User: The target is an RNA-binding S4 domain-containing protein from Oscillospiraceae, possibly just one domain of it.

Target sequence: MERISVKITTEYIKLDSLLKFAGIAETGGHAKEIVQEGDCLVNGETCTQRGKKIRPGDEVTVGDYVLEVSHGH

Starting nanobody, numbered sequentially along the chain: QVQLQESGGGLVQAGSSLRLACAATGSLDGLITIGWYRQAPGKQRGMVAIINDEDISAYADSVKGRFTISRDNAKNTVYLQMNSLKPEDTATYYCHANLEVRVGGRPANVHYWGQGTQVTVSS

In silico complex, binder last:
Amino acid sequence: MERISVKITTEYIKLDSLLKFAGIAETGGHAKEIVQEGDCLVNGETCTQRGKKIRPGDEVTVGDYVLEVSHGH
Amino acid sequence: QVQLQESGGGLVQAGSSLRLACAATGSLDGLITIGWYRQAPGKQRGMVAIINDEDISAYADSVKGRFTISRDNAKNTVYLQMNSLKPEDTATYYCHANLEVRVGGRPANVHYWGQGTQVTVSS
């Protein structure tokens, strides 16, 4: 598993936007497919909601990656 | 057409700092991310640090807390401040940009790479 530290400047980032930012998905459609197929864990639980708000302190597991989200400022 | 030119690499001792710069020419309209990847001999190219136009950034765990990515939009330049360098950081460092463009009204991604700058950290 590869861990990536993501620092956001907003209150949250949507799950599909996070996957696109991190390069796990090239397009919004690809991100939607990844999420709706149950390939994402948010804080250890499967999440199929592409619009799930990911906040500082949350952890997203997808494929071989763990995305740790925190404050960027 | 975007061109990326890296600078600031070199040979340093462990514990030293370096600052890499990536100067971009051309339009960065549609920027998704810009940042740094590295490749050591015998290893795959891996993400080091990336940043977008909202200053959301991401770091590989191996560099978290030691490296800082920043942008200077006036100079169209992205910097990587590398502190507390370790021999394991030895690699060629590449600047990379990912832009979303429109082709026939549909979004498509275009990826640009620099030529790379060598960073060598001796023990």
């Amino acid at each position: 598993m590869e861990r990536i530290s993501v620092k956001i400047t907003t209150e949250y980032i949507k799950l599909d936007s996070l996957l696109k930012f991190a390069g796990i998905a090239e397009t919004g459609g690809h991100a939607k497919e990844i999420v709706q197929e149950g390939d994402c864990l948010v804080n250890g639980e499967t999440c199929t909601q592409r619009g799930k708000k990911i906040r500082p302190g949350d952890e997203v597991t997808v494929g071989d990656y763990v995305l740790e989200v925190s404050h960027g400022h | 057409q975007v061109q990326l030119q890296e600078s600031g690499g070199g040979l340093v001792q462990a514990g030293s700092s370096l600052r890499l710069a990536c100067a971009a020419t051309g339009s960065l309209d549609g920027l998704i991310t810009i940042g740094w990847y590295r490749q050591a001999p015998g290893k795959q190219r891996g993400m080091v640090a990336i940043i977008n136009d909202e200053d959301i950034s991401a770091y590989a765990d191996s560099v978290k807390g030691r490296f800082t990515i920043s942008r200077d939009n006036a100079k169209n330049t992205v910097y990587l401040q590398m502190n507390s360098l370790k021999p394991e950081d030895t690699a060629t460092y590449y600047c990379h940009a990912n832009l979303e463009v429109r082709v026939g009204g549909r979004p498509a991604n275009v990826h640009y790479w620099g030529q790379g700058t060598q960073v060598t950290v001796s023990s």

Reply: Every structure and binding outcome here is a computational prediction, not a measurement.

User: Tag the N52W variant against the starting baseline: better, worse or tie?

Reply: Worse, by a large predicted margin. Asn52 in the binder's CDR2 rests against the target's Phe21, and with tryptophan there is no reliable bound model. The much larger ring probably lacks room.

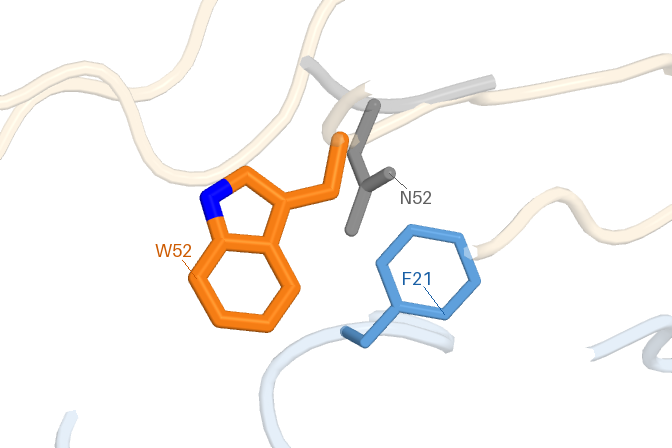
N52W beside target Phe21, with the old side chain gray, the new one orange and the target blue. In every panel, a dashed line is a polar contact in that particular model; the text follows the consensus of the predictions, so the two can differ.

User: If the baseline acquires A58N, which way does binding move?

Reply: Sharply downward, the prediction says. Ala58 in CDR2 sits against the target's Val6 and Phe21, while the variant has no dependable pose. A larger, polar amide likely suits this greasy spot poorly.

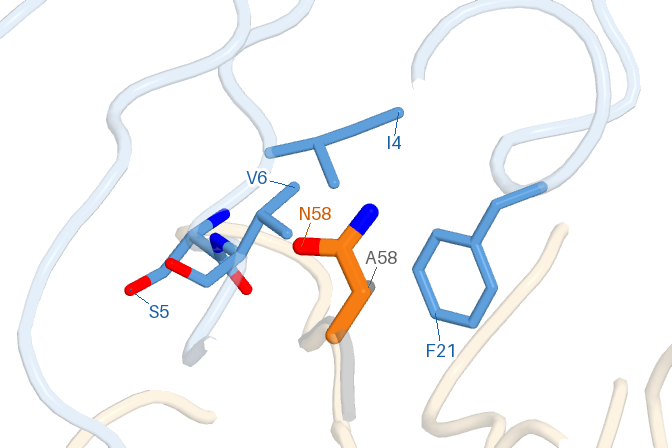
A58N laid onto the earlier pose, with target Ile4, Ser5, Val6 and Phe21.

User: How does I32L compare with the baseline in affinity?

Reply: It matches it closely in the model. Ile32 in CDR1 only grazes the target's Lys20, and leucine makes no consistent contact, so there seems little to lose. Isoleucine stays.

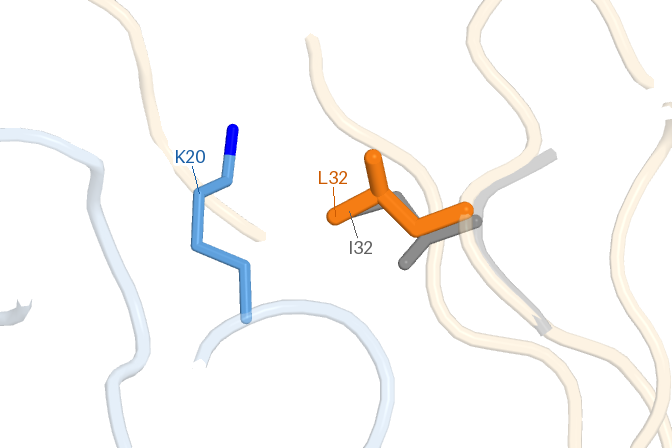
I32L near target Lys20.

User: Better, worse or tie for I50K with A58D?

Reply: Much worse, as predicted. Both CDR2 residues lie against the target's Phe21, Ala58 also meets its Val6, and the variant finds no convincing placement. Burying charges in a hydrophobic patch is probably costly, though neither mutation can be blamed separately.

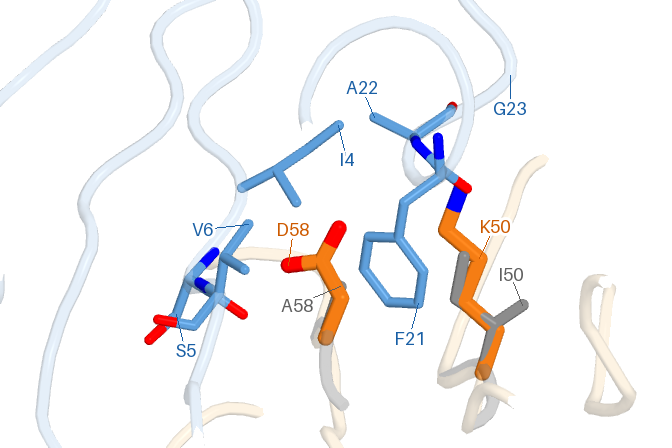
I50K and A58D laid onto the earlier pose, with target Ile4, Ser5, Val6, Phe21, Ala22 and Gly23.

User: Suppose the baseline takes S57Q. Where does binding go?

Reply: Upward, most likely. Ser57 in CDR2 forms a backbone-to-backbone hydrogen bond with the target's Lys7, as neighboring strands do in a sheet. Glutamine keeps that bond and adds no contact, so the contacts leave the gain unexplained. S57Q joins the baseline.

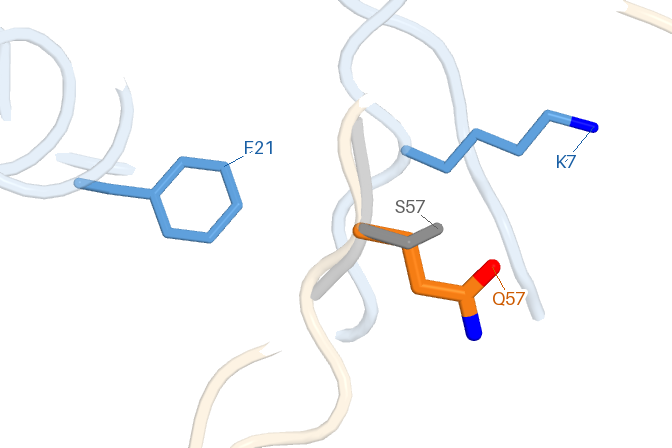
S57Q with target Lys7 and Phe21.

User: How does Y59D measure up?

Reply: It falls short of the baseline in predicted affinity. Tyr59 in CDR2 pairs its backbone with the target's Ser5 and leans on the target's Lys7. Aspartate keeps the backbone bond but loses the Lys7 contact. A broad ring against lysine's long chain appears more useful than a short, oppositely charged group.

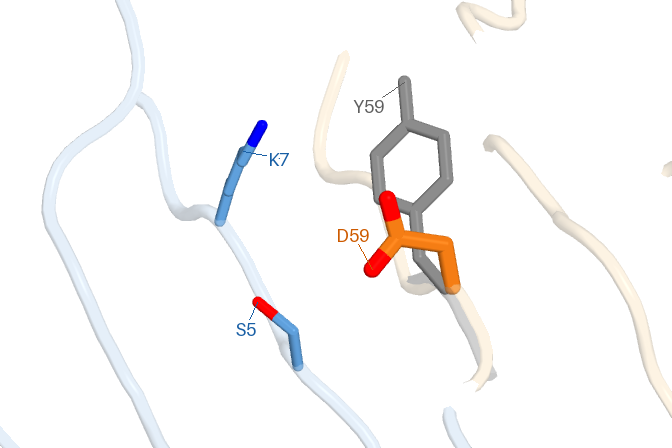
Y59D with target Ser5 and Lys7.

User: Which tag does I50V get?

Reply: Worse, and the predicted loss is large. The binder's Ile50 presses on the target's Phe21, and valine yields no trustworthy pose. It is just one carbon smaller, which suggests that this site needs a close fit as well as hydrophobicity.

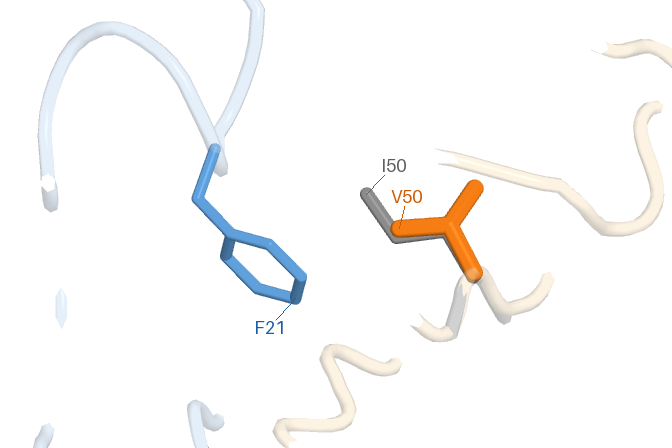
I50V beside target Phe21.

User: With I51Y added, which way does binding move?

Reply: Far downward, by prediction. Ile51 in CDR2 only brushes the target's Phe21, yet tyrosine leaves no reliable complex. So light a contact hardly explains that. The bulky ring may instead disturb the binder's own packing, shifting neighbors 50 and 52.

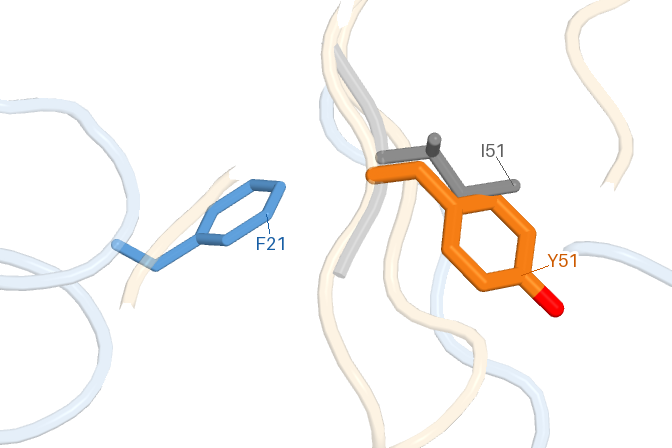
I51Y near target Phe21.

User: How does Q57E with N109Y compare with the baseline?

Reply: It falls far short in the prediction. The binder's Gln57 bonds to the backbone of target Lys7, and Asn109 in CDR3 lies against target Glu26. With a new charge at one site and a large ring at the other, no dependable pose emerges. This variant alone cannot apportion the loss.

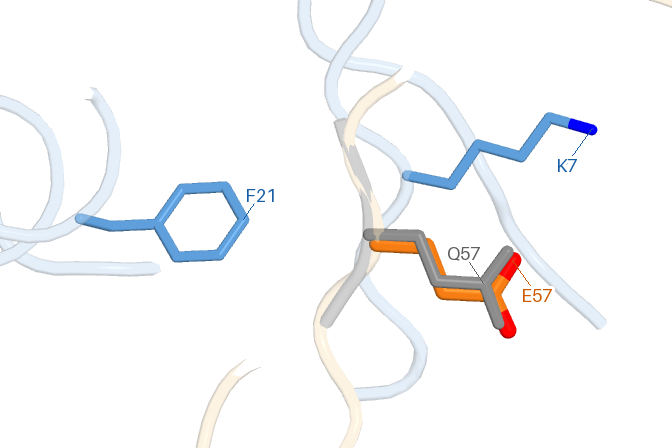
The Q57E mutation of this variant, with target Lys7 and Phe21.

User: Better, worse or tie for N52D?

Reply: Far worse in the model. Aspartate still rests on the target's Phe21, as the binder's Asn52 does, so the contacts show no cause. The two are nearly the same shape, which suggests that a negative charge is unwelcome beside the ring. Both replacements at 52 fare badly.

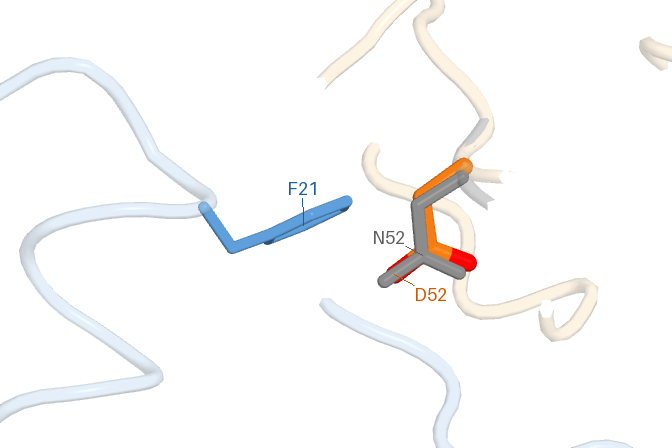
N52D beside target Phe21.

User: What if the baseline acquires Q57E alone?

Reply: Binding is expected to move downward. The backbone bond to the target's Lys7 survives, but glutamate forms no salt bridge with that lysine, and the contacts do not account for the drop. It is milder than in the double variant, implying that N109Y adds harm there.

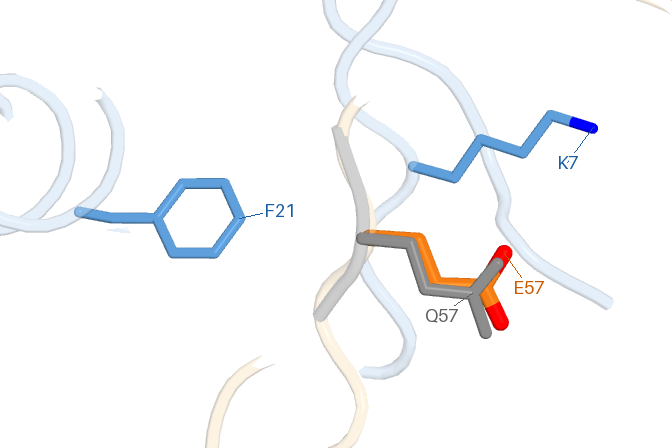
Q57E with target Lys7 and Phe21.

User: How does T33S compare in affinity?

Reply: It outperforms the baseline in the prediction. Position 33 in CDR1 touches the target's Phe21 as either threonine or serine, and the binder's Ile32 now settles against target Lys20. Dropping a methyl group may let the loop sit closer. T33S is carried forward.

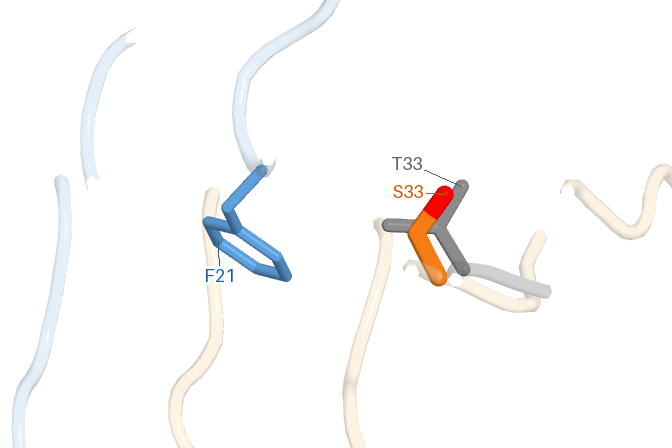
T33S beside target Phe21.

User: Tag the variant with N98R and N109S.

Reply: Better, as modelled. Both are in CDR3, where Asn98 has no steady contact and Asn109 only skims the target's Glu26 and Thr27. Arg98 hydrogen-bonds to the backbone of target Lys20, Ala25 and Glu26, and forms a salt bridge with Glu26. Ser109 rests against that glutamate and hydrogen-bonds to it too.

Arginine's reach and multiple donors plausibly suit this cluster of backbone oxygens and an acid, while serine adds a compact polar partner. The credit belongs to the pair, and both enter the baseline.

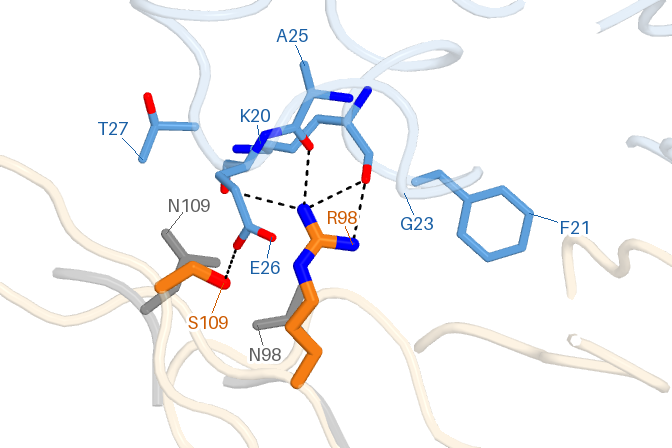
N98R and N109S with target Lys20, Phe21, Gly23, Ala25, Glu26 and Thr27.

User: If the baseline gains I56W, where does binding go?

Reply: Probably nowhere; the prediction stays flat. Ile56 in CDR2 contacts the target's Ile8 and Phe21. Tryptophan keeps both, extends to target Thr9, Thr10 and Ile13, and hydrogen-bonds to Thr9. There is apparently room for bulk, but more contacts need not mean tighter binding. Isoleucine stays.

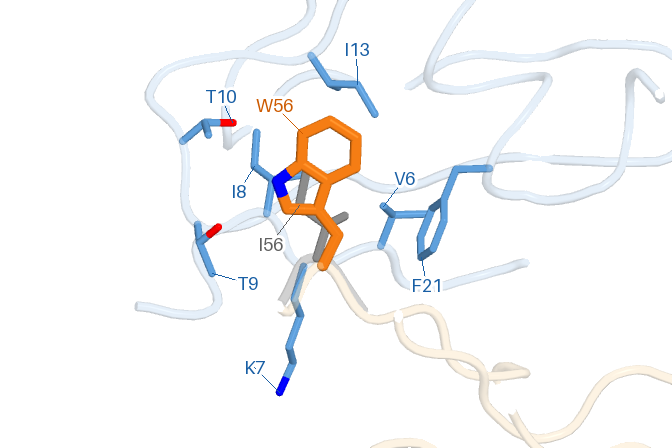
I56W with target Val6, Lys7, Ile8, Thr9, Thr10, Ile13 and Phe21.

User: How does Q57Y with Y59R compare?

Reply: Its predicted affinity is below the baseline's. Both binder positions keep their backbone bonds, to target Lys7 and Ser5 respectively. Tyr57 gains packing against Lys7, and the binder's Ala58 picks up contact with target Val6, but Arg59 loses the tyrosine's hold on Lys7. That echoes Y59D and hints that the ring matters at 59, although the two mutations are not separated here.

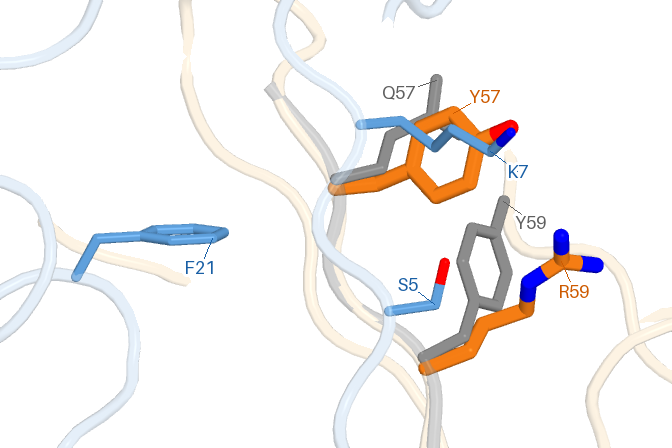
Q57Y and Y59R with target Ser5, Lys7 and Phe21.

User: Better, worse or tie for S109T?

Reply: A predicted tie. The binder's Ser109 hydrogen-bonds to target Glu26 and lies against it, whereas threonine bonds to that residue's backbone. Either small hydroxyl side chain seems adequate, and serine remains.

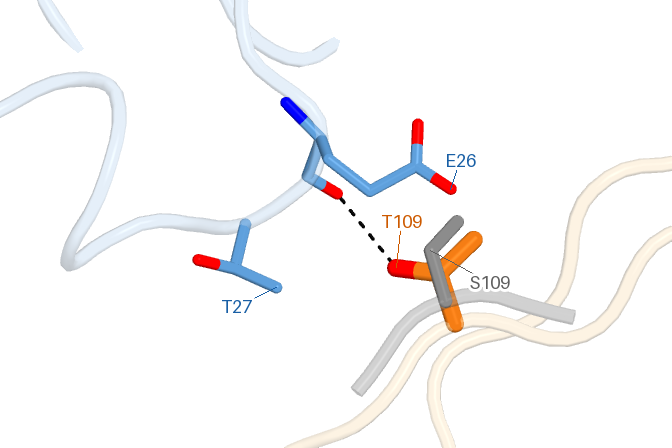
S109T with target Glu26 and Thr27.

User: Which way does I51V move binding?

Reply: It is expected to stay level. Valine at binder position 51 grazes the target's Phe21 just as isoleucine does. Given the tyrosine result, the site seems to accept a compact branched residue but not a large ring. Ile51 is kept.

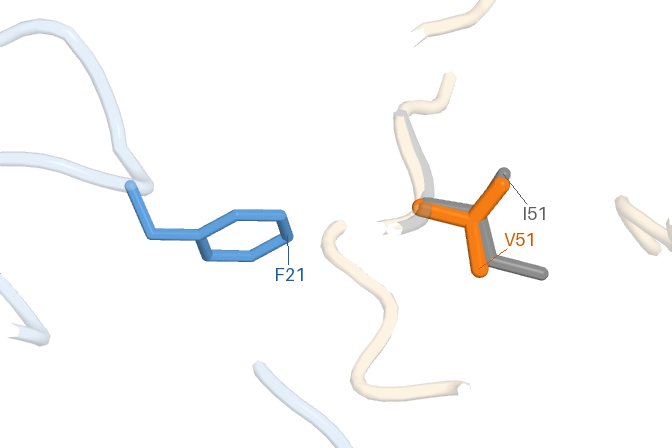
I51V near target Phe21.

User: How does P107F stand against the baseline?

Reply: The two are closely matched in predicted affinity. Position 107 in CDR3 hardly reaches the target's Thr27 as either proline or phenylalanine, so the ring seems to find little to engage. Proline stays.

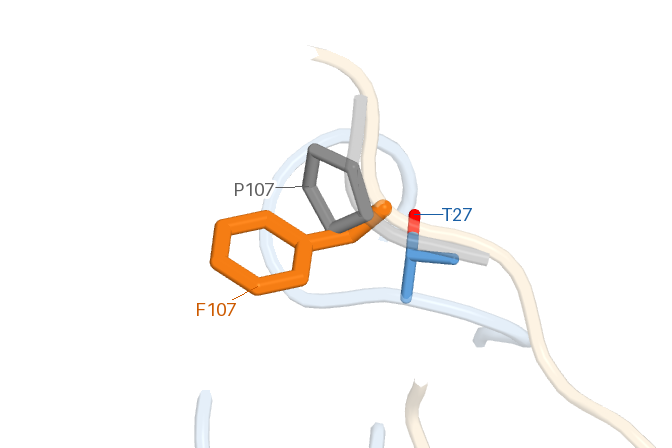
P107F near target Thr27.

User: Which design is best overall?

Reply: The one carrying T33S, S57Q, N98R and N109S. It is predicted to bind far better than the starting nanobody, with a confidently modelled interface.

Final sequence: QVQLQESGGGLVQAGSSLRLACAATGSLDGLISIGWYRQAPGKQRGMVAIINDEDIQAYADSVKGRFTISRDNAKNTVYLQMNSLKPEDTATYYCHARLEVRVGGRPASVHYWGQGTQVTVSS

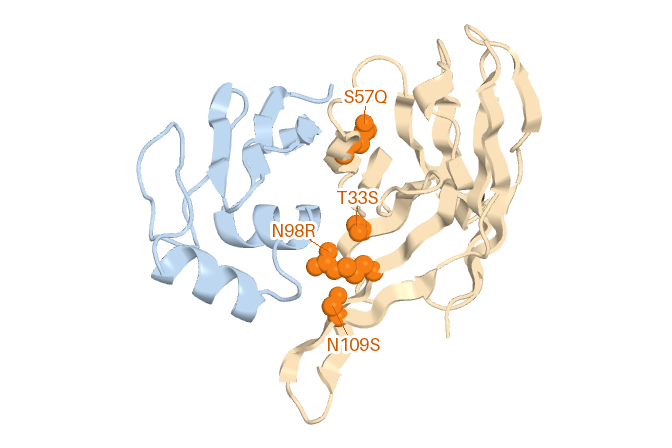
The final complex, with the target pale blue, the binder pale orange and side chains that differ from the start as orange spheres.

User: What does this target want from a binder?

Reply: The predictions favor a close, uncharged fit around the target's Phe21. The binder supplies small residues at 33 and 58, isoleucine at 50, asparagine at 52, and isoleucine or tryptophan at 56. Behind them, 51 does well as isoleucine or valine.

They also favor backbone pairing along the target's first strand, with binder residues 57, 59 and 61 meeting target Lys7, Ser5 and Arg3. Glutamine is preferred at 57 and tyrosine at 59. The framework adds Met47 against target Ile4 and a salt bridge from Lys64 to target Glu68, though neither is varied.

Around the target's Lys20 and Glu26, the models favor polar partners from CDR3: arginine at 98 together with serine or threonine at 109, alongside the untested Glu100 salt bridge to Lys20 and His111 hydrogen bond to Glu26.

The changes they disfavor are new charges around Phe21, large rings at binder positions 51 or 52, a shorter side chain at 50, a larger polar one at 58, glutamate at 57 and loss of the ring at 59.